The starting design was a 63-residue minibinder that rested two helices and its N-terminal loop against a bacterial DUF1570 domain-containing protein. All structures and binding effects described here, however plausible, are computed predictions and were not measured.

Target sequence: MGVKEQMISILKSGETQRISFSFTGSTGATVSVDARSFARVADALRSGSIAVVEGRFPNDIAMYSARNDTANGFAANTFYLGNNPRYSRLFNALICHEAVHASFDLTRSAMPWVDNEAAGYIAQAYYARNSGLPRMAYEFGSHAIHAYSIVENMRARNTSDVAFFLGVLRDSLAADPMYHSYIGGQFSGDG

Starting binder: MSSWPEKIKEILKKRFKEYVKSLEEKKEKGKIKIDRLFVNDIVSAYRYNFGDPNLDVSKLEKN

Here is the predicted structure of the unmutated complex.
């Protein structure tokens, strides 16, 4: 089974189908992700509207590129993968994370970059929880651990703690040098 | 991808390796079972968070 078919399977899996959440973005607008978000991406992968490129990175990362980036050699509407083990719950969680960006791109959604990335991390944490990913796999992540706290409090219906940890997650993203060029910027999907 | 400062990253790598060693000891004593999926999760998490392929899991992989 090729990697594209594997990604489609992940996005249609029971663990992914149980992902459903919303939160108030930094502008006050609602940011929402659910099973339809992932199905939309699976359909785009199947049709070829979204491409997959393996081996782009030497480490175990995944990245969705919504727009052409000639300077860095990234094509629009393309998932770029590293050397992730194909049989791991972390890989599956990362695919769910990046699929959130792809889904917002397909619907031409616009939001502050930090809210788009927060949604990705929350989806990642939801998949990890739903699949039983060992705690040690996420507790060492500088952003992932905050997303897990958000998911735990969403499931406990603790609205005030959800808001608190969402603030913590956004702050950790804003402080991250890797994301410096995006801070204060806008994510703008273009189909 | 982890954004830890380099000094913190090295501390966390050491702690991660201590956790792995703890798992190896428990497996050797027969107190836990570790399957292929769990090993893959550990390797993937280490590489993702630290950008470092050098984690020895051979004792966790032993049948």
């Amino acid at each position: 089974m090729g990697v594209k078919e594997q990604m489609i399977s992940i996005l249609k899996s029971g663990e992914t189908q149980r992902i459903s959440f919303s939160f108030t973005g930094s502008t006050g607008a609602t940011v929402s992700v659910d099973a339809r978000s992932f199905a939309r991406v699976a359909d785009a992968l199947r049709s070829g509207s979204i491409a997959v490129v393996e081996g782009r990175f030497p480490n175990d990362i995944a990245m969705y590129s919504a727009r052409n980036d000639t300077a860095n050699g990234f094509a629009a509407n393309t998932f770029y993968l590293g050397n992730n083990p194909r049989y791991s719950r972390l890989f599956n969680a990362l695919i769910c994370h990046e699929a959130v960006h792809a889904s917002f791109d397909l619907t031409r959604s616009a939001m502050p970059w930090v809210d788009n990335e927060a949604a990705g991390y929350i989806a990642q944490a939801y998949y990890a929880r739903n699949s039983g990913l060992p705690r040690m796999a996420y507790e060492f992540g500088s952003h992932a651990i905050h997303a897990y706290s958000i998911v735990e409090n969403m499931r406990a219906r603790n609205t005030s703690d959800v808001a608190f940890f969402l603030g913590v997650l956004r702050d950790s993203l804003a402080a991250d040098p890797m994301y410096h060029s995006y801070i204060g910027g806008q994510f703008s999907g273009d189909g | 991808m982890s954004s830890w400062p380099e000094k913190i990253k090295e501390i966390l790598k050491k702690r991660f390796k201590e956790y792995v060693k703890s798992l190896e000891e428990k497996k050797e004593k027969g107190k836990i079972k570790i399957d292929r999926l769990f090993v893959n999760d550990i390797v993937s998490a280490y590489r993702y968070n630290f950008g470092d392929p050098n984690l020895d899991v051979s004792k966790l992989e032993k049948n």

The binder's second helix made most of the contacts. Its Asp41 formed a salt bridge with the target's Arg89, and its Tyr48 lay against the target's Ile61, Leu90 and Leu94. Leu12, Phe16, Asn49 and Phe50, drawn from both binder helices, gathered around the target's Phe140, while the N-terminal loop reached the target's Ser142 and Asp176. Each variant was made from the parent sequence, meaning the best binder up to that point, and compared with it.

The first variant changed tryptophan 4 to tyrosine, and predicted affinity decreased. Trp4 had hydrogen-bonded to the backbone of the target's Phe140 and covered Phe140, Gly141 and Ser142. The variant could not be placed with confidence, so how the smaller ring sat in this setting is unknown.

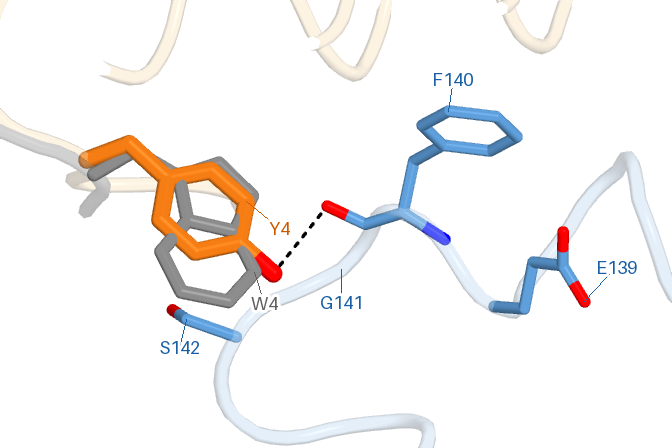
Tryptophan 4 to tyrosine beside the target's Phe140, Gly141 and Ser142, with the old side chain gray, the new one orange and target residues blue. Dashes in these pictures mark polar contacts in a single prediction; the text counts only contacts that most of the models share.

Mutating aspartate 41 to alanine together with phenylalanine 50 to leucine decreased predicted affinity sharply. No reliable complex emerged. Alanine cannot keep the salt bridge to the target's Arg89, and leucine offers no aromatic ring to the target's Phe140. Either loss could have been responsible.

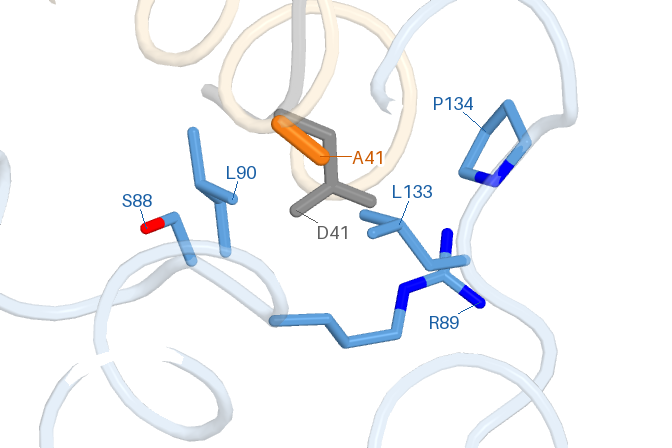
Aspartate 41 to alanine, laid onto the parent's pose, near the target's Ser88, Arg89 and Leu90.

Leucine 37 to methionine, paired with alanine 45 to serine, also lowered predicted affinity. Leu37 had touched the target's Ser88 and Arg89, whereas methionine kept only Arg89. Ala45 had sat against the target's Ala137, but serine only grazed it and Leu90. The binder's Asn40 gained contact with the target's Pro85, and Asp41 lost Pro134. Looser packing at the mutated sites may explain the decline.

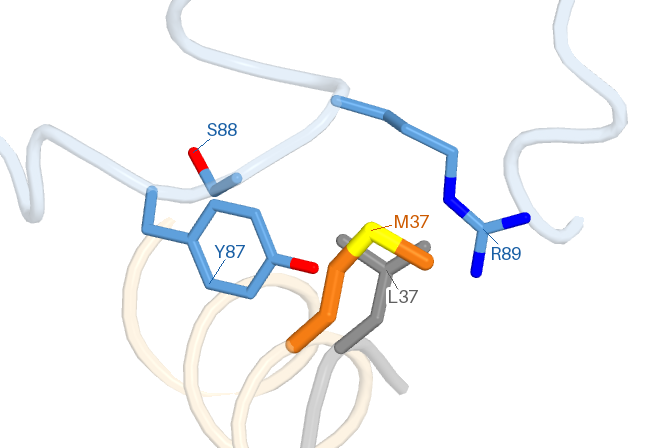
Leucine 37 to methionine beside the target's Tyr87, Ser88 and Arg89.

With serine 44 to threonine and asparagine 49 to leucine, predicted affinity fell steeply. Ser44 had nestled against the target's Pro85 and Leu90, and Asn49 against its Phe140. Threonine branches close to the backbone and leucine cannot hydrogen-bond through its side chain, but without a trustworthy pose neither explanation could be checked.

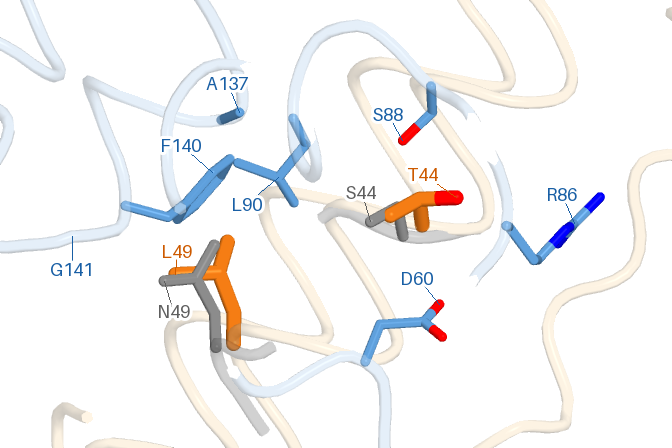
Serine 44 to threonine and asparagine 49 to leucine, with the target's Ser88, Leu90, Ala137 and Phe140.

The next variant combined serine 3 to alanine with tyrosine 48 to isoleucine, and predicted affinity decreased. Its position on the target was uncertain. Alanine lacks the hydroxyl with which Ser3 could bond to the target's Asp176, and isoleucine may be too short to span the target's Ile61, Leu90 and Leu94 as Tyr48 had.

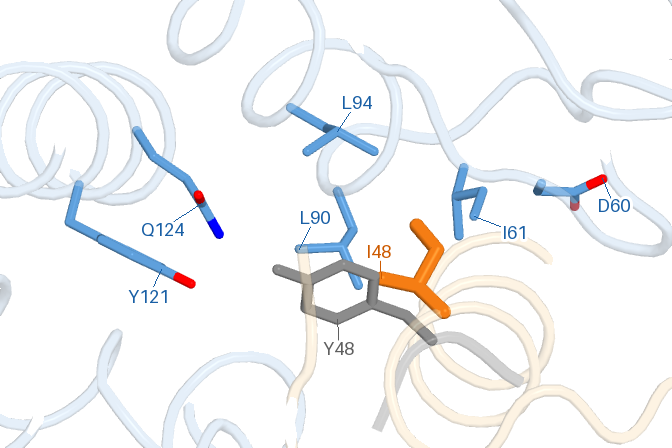
Tyrosine 48 to isoleucine near the target's Ile61, Leu90 and Leu94.

A large decrease in predicted affinity followed tryptophan 4 to isoleucine plus phenylalanine 50 to methionine. Both original rings had touched the target's Phe140, and isoleucine also gave up tryptophan's ability to donate a side-chain hydrogen bond. The complex was poorly defined, and the two effects could not be separated.

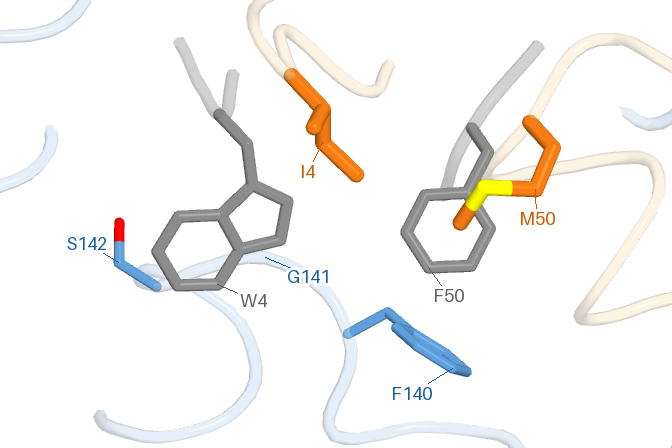
Tryptophan 4 to isoleucine and phenylalanine 50 to methionine, with the target's Phe140, Gly141 and Ser142.

Phenylalanine 50 to threonine, made alone, decreased predicted affinity. There was again no dependable pose, but here a single mutation was responsible. A small polar side chain probably could not replace the broad nonpolar contact between Phe50 and the target's Phe140.

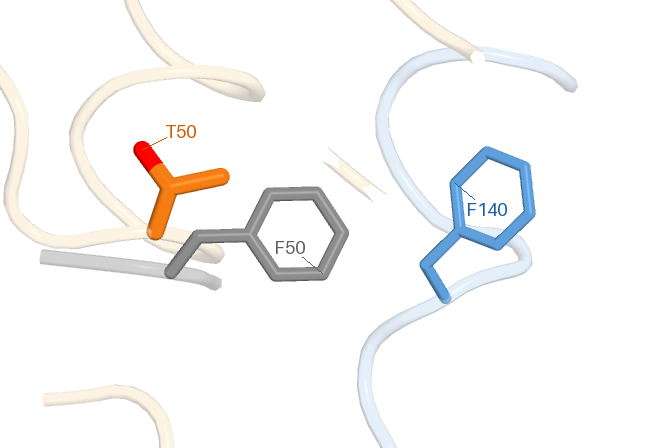
Phenylalanine 50 to threonine next to the target's Phe140.

When leucine 12 to tyrosine was combined with phenylalanine 38 to tryptophan, predicted affinity dropped greatly. Leu12 had leaned on the target's Phe140, and Phe38 on its Pro134. Both replacements are larger and carry a polar group, which might have disturbed the interface or the binder's own fold. No convincing arrangement was found.

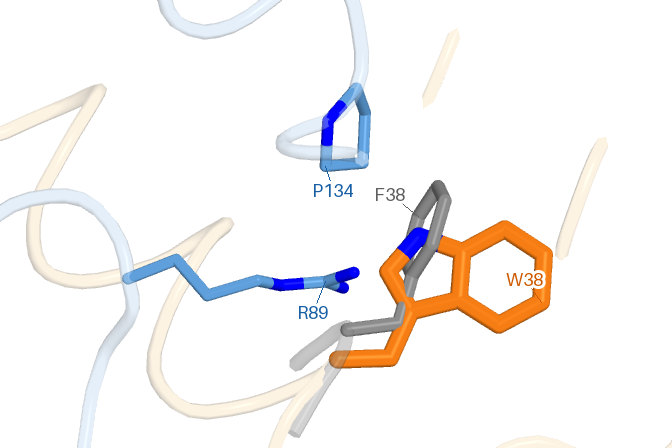
Phenylalanine 38 to tryptophan near the target's Arg89 and Pro134.

Serine 3 to tyrosine, on its own, increased predicted affinity. The backbone hydrogen bond to the target's Ser142 survived. The hydrogen bond to the target's Asp176 was lost, but the ring lay against both Asp176 and Pro177, and the binder's Ser2 gained contact with the target's Gly141. Aromatic rings pair well with proline, and that added surface probably outweighed the lost bond. This variant became the parent sequence.

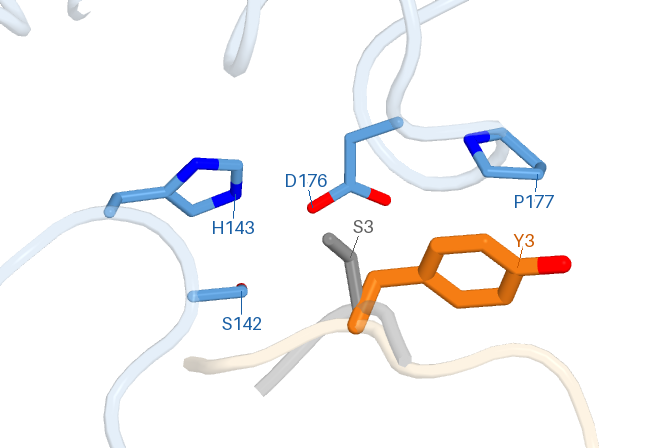
Serine 3 to tyrosine among the target's Ser142, Asp176 and Pro177.

Tryptophan 4 to tyrosine was then tried with serine 44 to asparagine, and predicted affinity rose. Tyr4 hydrogen-bonded to the target's backbone at Ser142 as well as Phe140, though it no longer packed against Phe140. In the parent, Ser44 had bonded to the target's Asp60 and Ser88 and touched Leu90. Asn44 kept Ser88 and Leu90, exchanged the Asp60 bond for one to the backbone of Pro85, and reached Ile61.

Elsewhere, the binder's Asp41 gained a hydrogen bond to the target's Ser88, while Arg47 lost a salt bridge to the target's Asp60, and Met1 and Tyr48 lost contact with its Ile61. Since tyrosine 4 alone had been unfavorable in the starting design, either Asn44 supplied the gain or the neighboring Tyr3 changed what position 4 could accept. Both mutations were carried forward.

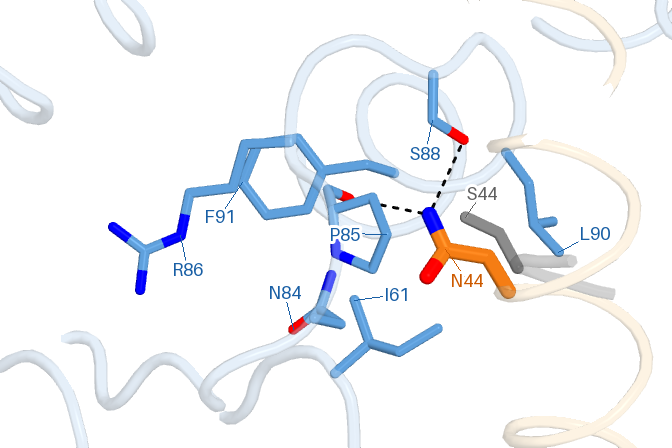
Serine 44 to asparagine, with the target's Ile61, Pro85, Ser88 and Leu90.

Arginine 47 to threonine, together with lysine 62 to glutamate, raised predicted affinity. Arg47, now without its salt bridge, had rested on the target's Asn59 and Asn84. Threonine kept Asn59 and traded Asn84 for Ile61, which could suit its methyl group. Position 62 made no lasting target contact before or after, though the charge reversal could have acted indirectly. Both mutations joined the parent sequence.

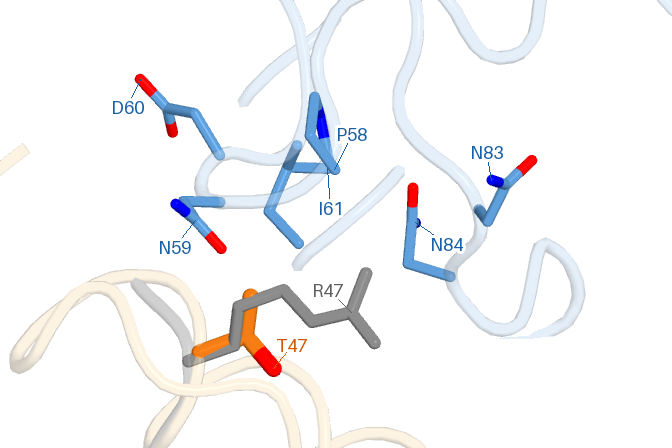
Arginine 47 to threonine near the target's Asn59, Ile61 and Asn84.

The single mutation phenylalanine 38 to tyrosine decreased predicted affinity greatly. Phe38 had lain against the target's Pro134, and adding just a hydroxyl left the binder without a credible placement. Together with the earlier tryptophan variant, this suggests a site with little tolerance for extra bulk or polarity.

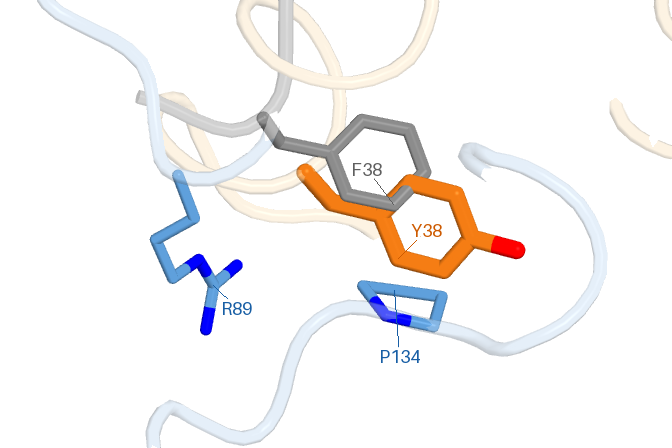
Phenylalanine 38 to tyrosine beside the target's Arg89 and Pro134.

Predicted affinity fell heavily with arginine 15 to methionine and aspartate 41 to leucine. Arg15 had only brushed the target's Phe140. Asp41, however, had hydrogen-bonded to the target's Ser88 and the backbone of Arg89 and Leu90, besides forming the Arg89 salt bridge. A leucine side chain can do none of this, making it the likelier cause, although the binding mode was unresolved.

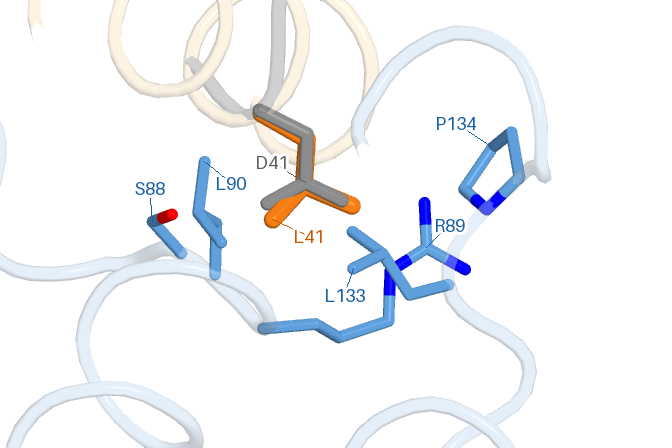
Aspartate 41 to leucine, laid onto the parent's pose, with the target's Ser88, Arg89 and Leu90.

Aspartate 41 to leucine appeared again, now with leucine 23 to glutamine, and predicted affinity decreased sharply. Leu23 had made only a glancing contact with the target's Met136. No pose was reliable. Large losses in every variant lacking Asp41 point to its polar network, even though it was never mutated alone.

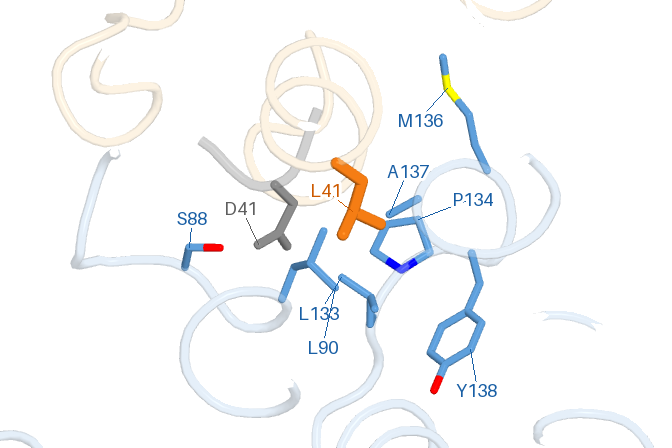
Aspartate 41 to leucine, superimposed on the parent's pose, near the target's Ser88, Leu90, Leu133 and Pro134.

Changing leucine 23 to tyrosine and asparagine 44 to tyrosine produced a large drop in predicted affinity. Leu23 lay at the fringe of the interface, while Asn44 fitted among the target's Ile61, Pro85, Ser88 and Leu90. A ring might crowd that space and break its hydrogen bonds, but the uncertain structure left either mutation open to blame.

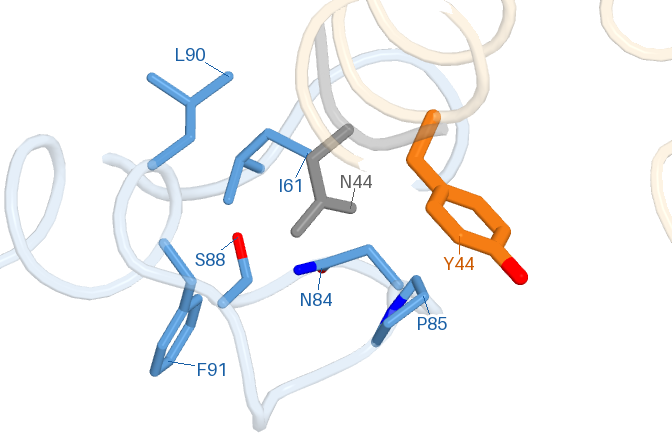
Asparagine 44 to tyrosine, laid onto the parent's pose, among the target's Ile61, Pro85, Ser88 and Leu90.

Phenylalanine 16 to methionine with asparagine 49 to aspartate strongly decreased predicted affinity. Phe16 had bridged the target's Met136 and Phe140, and Asn49 had also adjoined Phe140. Losing a ring and placing a charge beside this nonpolar patch could each be costly. The variant had no well-defined pose to distinguish them.

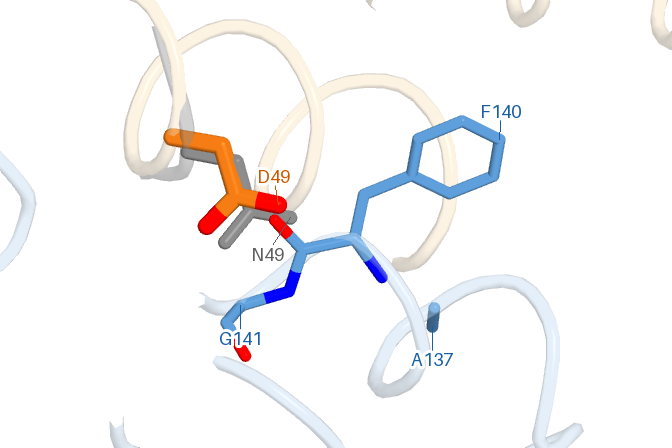
Asparagine 49 to aspartate, laid onto the parent's pose, near the target's Ala137, Phe140 and Gly141.

For asparagine 44 to glutamate alone, predicted affinity was far lower. The binder could not be positioned reliably. Glutamate is longer, charged and unable to donate a side-chain hydrogen bond to the backbone carbonyl of the target's Pro85. It probably fitted poorly beside the target's Ile61 and Leu90, where small, neutral serine and asparagine had both been accommodated.

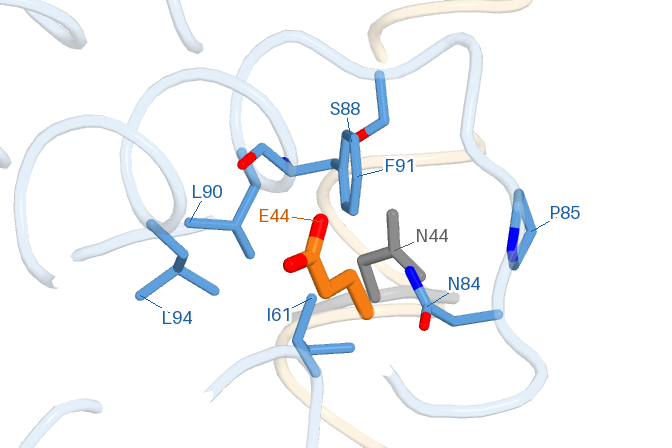
Asparagine 44 to glutamate, laid onto the parent's pose, with the target's Ile61, Pro85, Ser88 and Leu90.

Tyrosine 19 to leucine, combined with arginine 36 to alanine, increased predicted affinity. Tyr19 had contacted only the target's Met136, whereas leucine reached Phe140 too, and the binder's Arg15 settled against Phe140 as well. Ala36 retained just a trace of arginine's contact with the target's Tyr87, and Ser2 lost the target's Gly141. Closer packing around Phe140 is a plausible explanation, though neither mutation was tested alone. Both were kept.

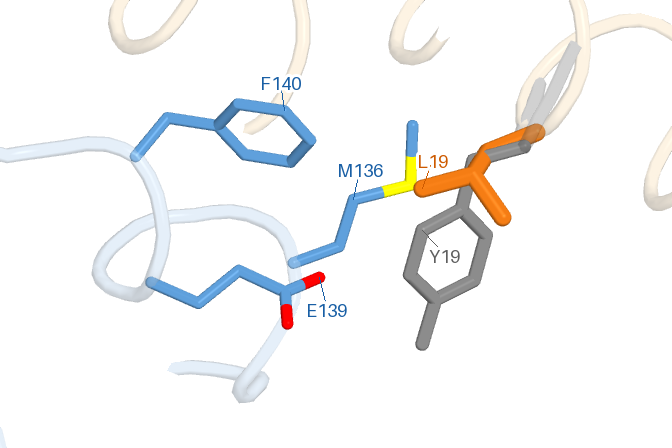
Tyrosine 19 to leucine beside the target's Met136, Glu139 and Phe140.

That variant was the best design overall, with a confidently modelled interface and a predicted affinity far above that of the start. It carried Tyr3, Tyr4, Leu19, Ala36, Asn44, Thr47 and Glu62.

Final binder: MSYYPEKIKEILKKRFKELVKSLEEKKEKGKIKIDALFVNDIVNAYTYNFGDPNLDVSKLEEN

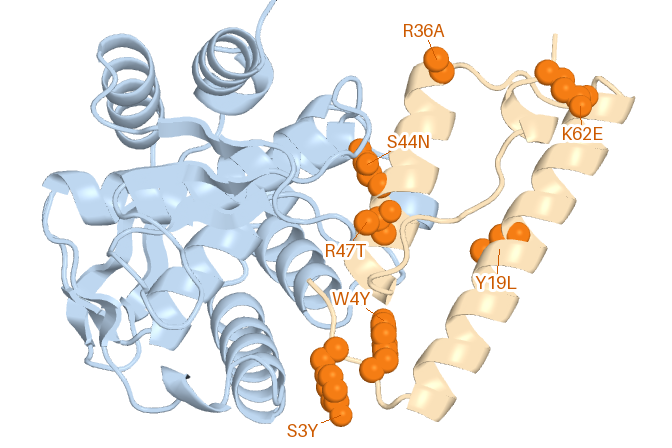
The whole final complex, with the target pale blue, the binder pale orange and the side chains that differ from the start as orange spheres.

For this target, the predictions favor a largely nonpolar cover over its Met136 and Phe140, supplied by the binder's Leu12, Phe16, Leu19 and Phe50, with neutral Asn49 alongside. They favor phenylalanine at binder position 38 against the target's Pro134, and tyrosine at position 3 against its Pro177. The binder's Tyr48 covered the target's Ile61 and Leu94, though its importance was never isolated. Tyrosine at position 4 can hydrogen-bond to the target's backbone, but it succeeded only alongside Tyr3 and Asn44.

Along the target's stretch from Pro85 to Leu90, the predictions favor precise polar partners: aspartate at binder position 41 for Ser88, Arg89 and the nearby backbone, and a compact, neutral hydrogen-bonding residue such as asparagine at 44. The binder's arginines at 36 and 47 appeared dispensable. The clearest mutations to avoid, each unfavorable on its own, are tyrosine at 38, glutamate at 44 and threonine at 50. Paired mutations also argue, less directly, against nonpolar residues at 41 and against replacing the side chains at 12, 16 and 49 around the target's Phe140.